# Designing a minibinder for a bacterial putative pterin-4-alpha-carbinolamine dehydratase

This site on a putative bacterial pterin-4-alpha-carbinolamine dehydratase poses a mixed chemical problem. A binder must pair with the backbone of an exposed strand, cover the hydrophobic side chains beside it, and accommodate the acidic residues around them. All structures and binding effects described here are predicted by computation, and none is measured in a laboratory.

Target sequence: MSQLLTDGEIDAALAELPHWHRAGRSLVRTIEAPTFPDAIALVDRVAVVAEEANHHPDIDIRWRKVTFALSTHSAGGITESDPALARRIDEEARHSGP

Starting binder, 71 residues: MNIIPKIVPLKNGDELLFFFRKQKDGSYRLIEAKRKKKDGTVEKNPGYTRIRFSSYEQLLMFIFLAAKRLQ

Co-folded model of the target and the binder:
């Protein structure tokens, strides 16, 4: 399936993803929405993106704070699908309104 | 372990179906989401899989908001 990125490739990807950091085998970002309904709306938009990409993040909701953890579980680590999904999530985070 | 179903009837006759599993740490994982159309066909939404709520109250608020958003 997808190949694991090397540490150097991960570092290069993170240089273009300033809101994300590596945590073990995942890329992680926490986004704090203005309200809980806004947090859920963000999750809804990300769910659509995940379906389009056929790649699904781990999502932890703690009221207004949404943590996205991206990993390719079938590969046991980070593949190029993970930074690609991170970029799409960043786009959705910038669309904070209608 | 236990699967907790939540069924949200919509005004148009469709139903939203959410299935949760309570985790050992007290959180709730959404494991399946689907829409049963009024004609009986089922559309799955795997985009909602892998979501975890830290409390039952947040799960209930998510369900309440789904009914309002998805009418």

The binder lays its fifth strand along target I59 and I61. The preceding loop reaches target D44, E51 and D58, while the binder's helix covers target F36, P37, I40 and W63. Each step edits the running best, initially this design, and is compared with it.

## Step 1: N2S+R69E

N2S+R69E is expected to be a much weaker binder. Binder N2, in the opening loop, has no lasting target contact, whereas R69 on the helix forms a salt bridge with target D44. The variant cannot be placed reliably. Charge reversal is the likely cause, though this pair does not isolate it.

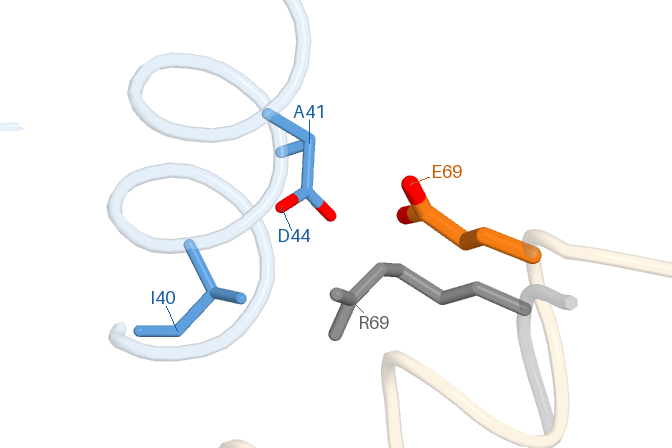
R69E near target I40, A41 and D44, with the old side chain gray, the new one orange and target residues blue. Dashes in these pictures mark polar contacts in a single prediction; some don't hold up in repeat predictions, and the text doesn't count them.

## Step 2: R50K

R50K leaves the prediction essentially unchanged. The loop arginine forms a salt bridge with target D58 and a hydrogen bond to H73. Lysine loses both, but keeps the backbone pairing with target I59 and gains packing and a hydrogen bond to the backbone of target H56. These gains may offset the losses. Arginine stays.

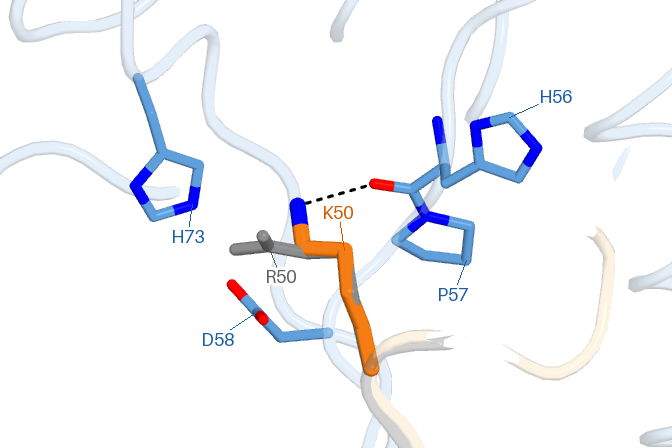
R50K beside target H56, P57, D58 and H73.

## Step 3: R69E

Alone, R69E comes out far behind in the prediction, again without a dependable binding position. This edit is therefore sufficient for a loss like that of step 1. Glutamate removes the salt bridge and presumably sets a repelling carboxylate opposite target D44.

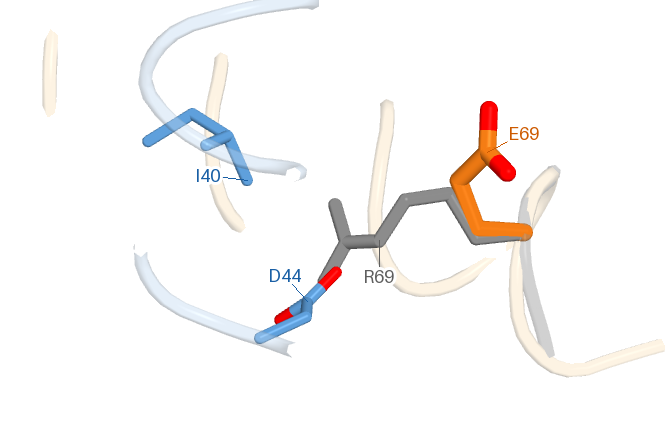
R69E laid onto the earlier design's pose, near target I40 and D44.

## Step 4: G47A

G47A is expected to be a stronger binder and becomes the running best. The loop glycine offers only a backbone hydrogen bond to target E51. Alanine keeps it and adds a methyl group that rests against target A47 and E51. That packing probably helps, and alanine may also stiffen the loop.

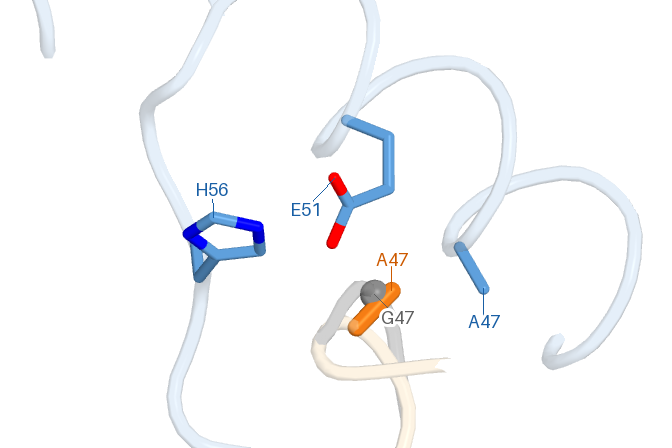
Binder G47A beside target A47, E51 and H56.

## Step 5: Q58H+F62L

The prediction puts Q58H+F62L far behind. On the binder's helix, Q58 lies against target F36, R62 and W63 and hydrogen-bonds to the W63 backbone, while F62 covers target I40. Histidine may lack glutamine's reach, and leucine offers less surface than phenylalanine. The variant's placement is uncertain, and neither edit can be singled out.

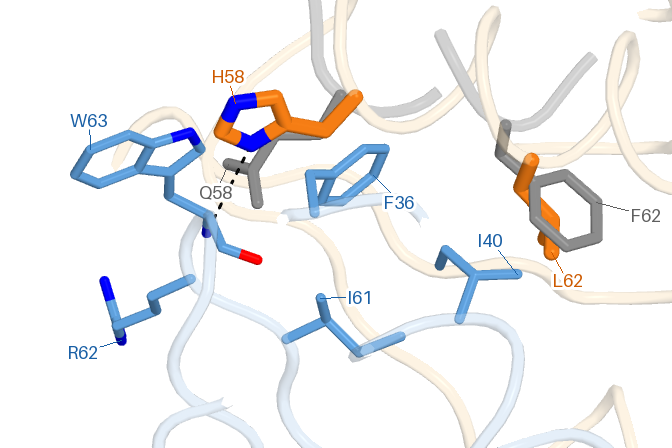
Q58H+F62L among target F36, I40, I61, R62 and W63.

## Step 6: M61V

M61V is expected to be a weaker binder. Both side chains touch target F36 from the helix, but with valine, binder L65 loses contact with F36 and binder Q58 with target R62. A short, branched side chain, less suited to helices, seems to unsettle the surrounding packing.

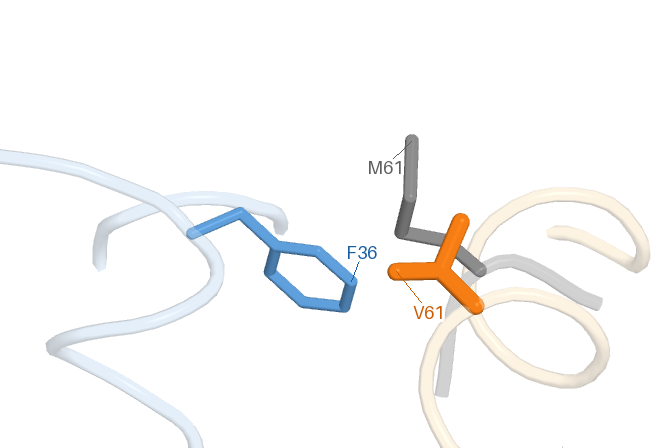
M61V against target F36.

## Step 7: R52Y

R52Y falls far behind in the prediction. Binder R52 sits in the pairing strand, with backbone hydrogen bonds to target I59 and I61 and a salt bridge to D60. Tyrosine cannot supply that charge, and the variant finds no convincing position on the target.

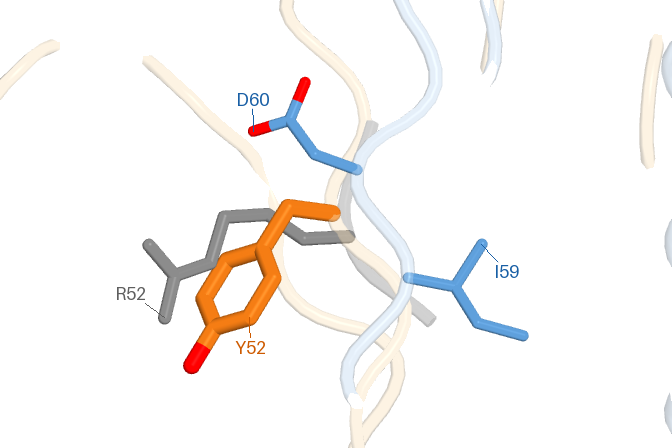
R52Y beside target I59 and D60.

## Step 8: R52S

With R52S, the design is expected to be a weaker binder. Serine preserves the backbone bonds to target I59 and I61 but loses the salt bridge to D60. This suggests that the charge pair contributes beyond the strand pairing itself.

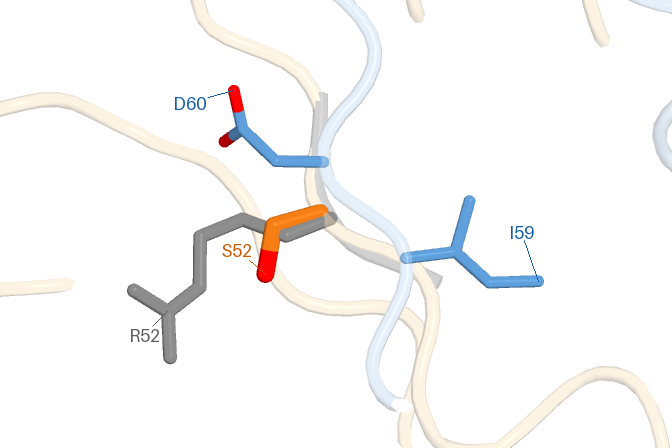
R52S beside target I59 and D60.

## Step 9: R52H

R52H comes out far behind in the prediction, with no trustworthy placement. Histidine is shorter than arginine and mostly uncharged at neutral pH, making it a poor partner for target D60. Both ring side chains fare worse than serine, so an awkward fit may compound the missing charge.

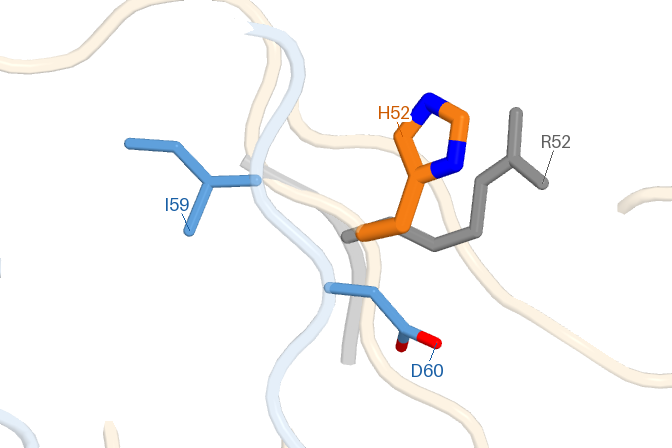
R52H beside target I59 and D60.

## Step 10: R52H+F62V

A much weaker binder is expected from R52H+F62V. The pair removes the arginine facing target D60 and shrinks the side chain covering target I40, leaving the binding position unresolved. Since R52H does this alone, valine's own effect is unknown.

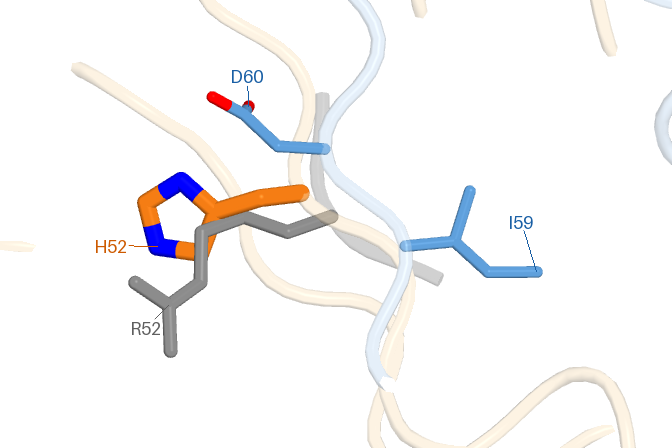
R52H beside target I59 and D60.

## Step 11: Y48L

Y48L comes out behind in the prediction. The loop tyrosine hydrogen-bonds to target D44 and rests on target A47. Leucine has no hydroxyl and only grazes that alanine. Binder A47 also loses its backbone bond to target E51, binder R50 its contact with target H56, and binder R69 its contact with target I40. Tyrosine therefore appears to steady the loop and its surroundings.

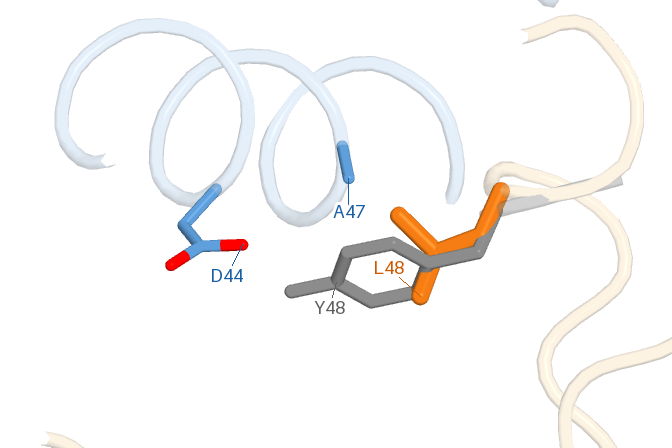
Y48L near target D44 and A47.

## Step 12: Q23E+A66Q

Q23E+A66Q is expected to be a much stronger binder and becomes the running best. Position 23, in the binder's second strand, has no steady target contact in either form. On the helix, A66 has none either, but the longer glutamine hydrogen-bonds to target D44, while binder R69 gives up its packing on target I40. The new amide–carboxylate bond is a plausible source of the gain, although neither edit is tested alone.

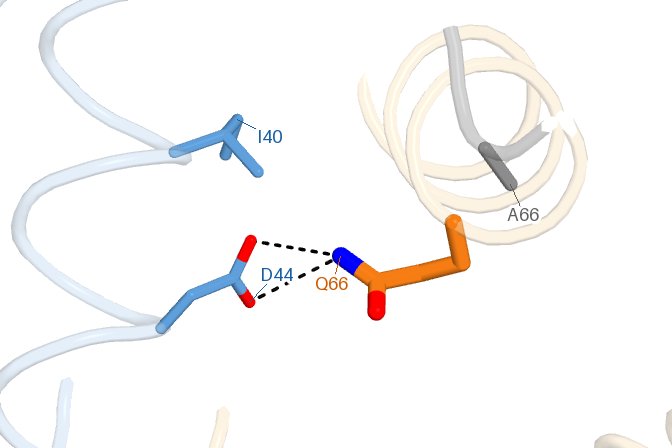
A66Q near target I40 and D44.

## Step 13: S54A+Q58L

S54A+Q58L comes out about level in the prediction and is not kept. Just after the pairing strand, alanine retains serine's backbone bond to target I61 and contact with R62. Leucine still meets target F36, R62 and W63 but cannot hydrogen-bond to the W63 backbone, and binder E57 loses contact with W63. Hydrophobic packing may compensate.

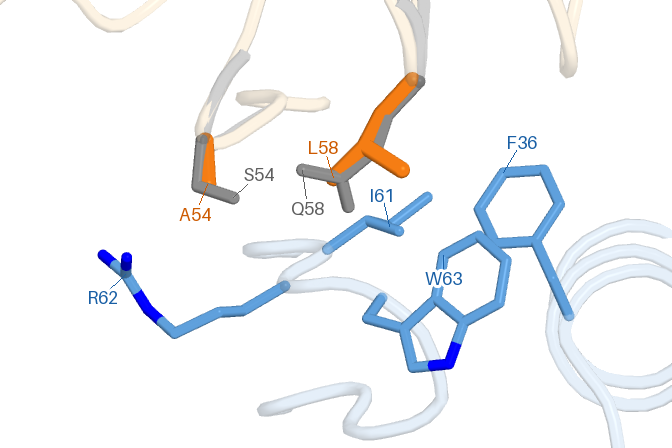
S54A+Q58L among target F36, I61, R62 and W63.

## Step 14: K6R

K6R makes no appreciable difference to the prediction. This position in the binder's first strand keeps its positive charge, and neither side chain steadily engages the target. Lysine stays.

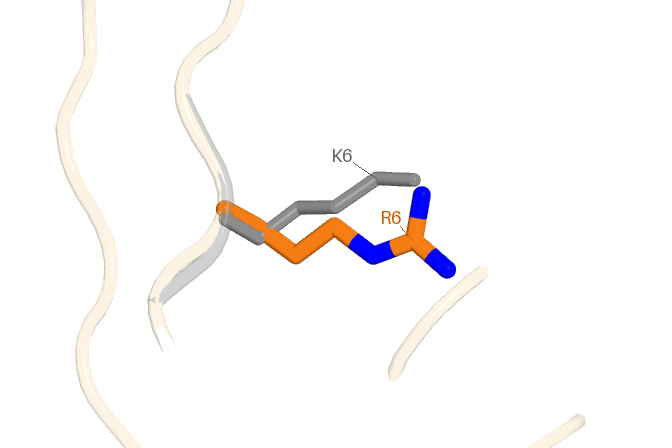
K6R, with no target residue close enough to be drawn.

## Step 15: S54A

Predicted binding is about the same with S54A alone. The backbone bond to target I61 and the contact with R62 both survive, so the serine hydroxyl appears dispensable. The running best is unchanged.

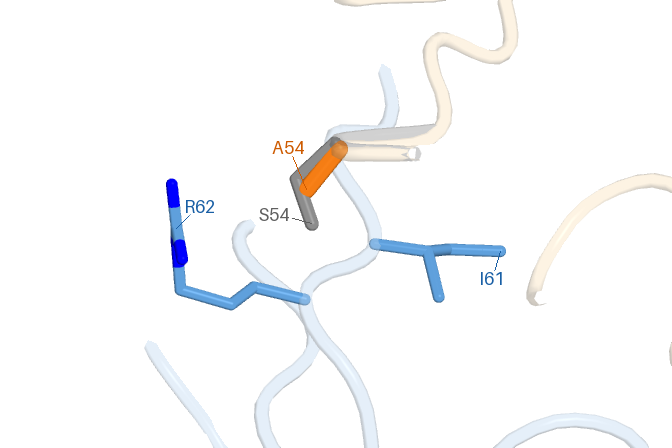
S54A beside target I61 and R62.

## Step 16: Q58L+Q71N

Q58L+Q71N is expected to be a weaker binder. Leucine again forfeits the hydrogen bond to target W63, and binder E57 loses its W63 contact, though binder R50 gains one with target P57. The binder's terminal residue 71 has no steady target contact before or after. The contacts do not explain why this pair trails when step 13 holds level.

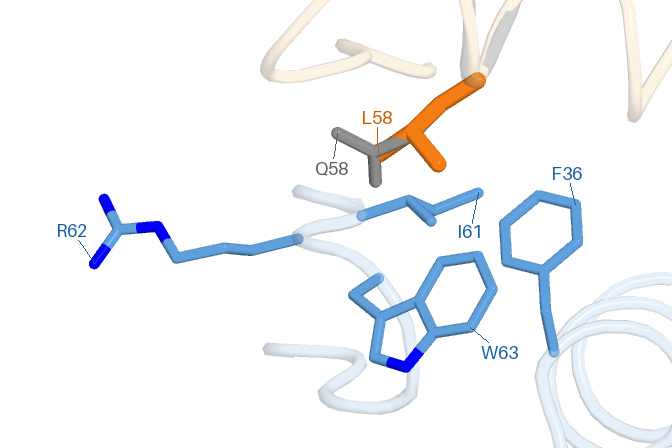
Q58L among target F36, I61, R62 and W63.

## Step 17: N45M+S54A

The prediction is little changed by N45M+S54A, which is not carried forward. Binder N45, in the loop, only brushes target E51, and methionine makes no lasting contact. A54 again preserves the contacts with target I61 and R62, so little changes at the interface.

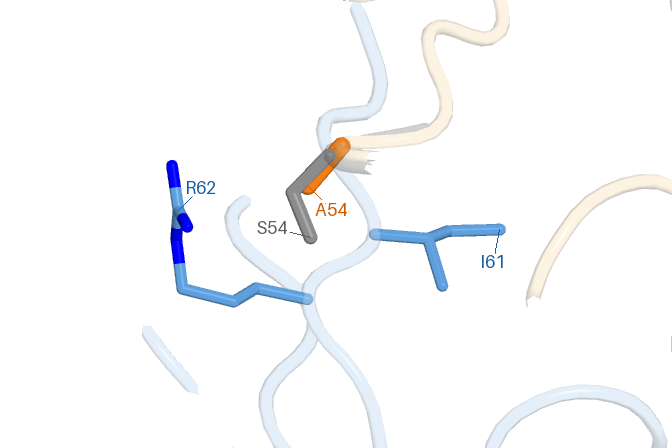
S54A beside target I61 and R62.

## The resulting design: Q23E+G47A+A66Q

The best design overall carries Q23E+G47A+A66Q. It is expected to be a much stronger binder than the start, and its interface is modelled with confidence.

Final sequence: MNIIPKIVPLKNGDELLFFFRKEKDGSYRLIEAKRKKKDGTVEKNPAYTRIRFSSYEQLLMFIFLQAKRLQ

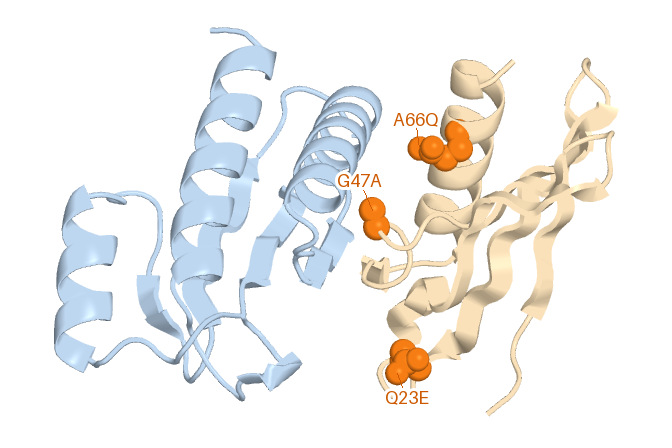
The whole final complex, with the target pale blue, the binder pale orange and side chains that differ from the start as orange spheres.

## What this target wants from a binder

The predictions favor backbone pairing with target I59 and I61 through binder positions 50, 52 and 54, with arginine at 52 facing target D60. Lysine serves about as well as arginine at binder 50, and alanine as well as serine at 54.

Around target D44, they favor hydrogen-bond donors and positive charge: binder Y48, R69 and probably Q66, whose benefit is seen only alongside E23. Alanine is preferred over glycine at binder 47, against target A47 and E51.

Over target F36, P37, I40 and W63, the best-predicted design keeps the large hydrophobic binder residues M61, F62 and L65, with Q58 reaching the W63 backbone. Of these, only M61 is tested alone, and leucine at 58 gives mixed results in pairs.

The predictions argue against glutamate at binder 69, serine or especially tyrosine or histidine at 52, leucine at 48 and valine at 61.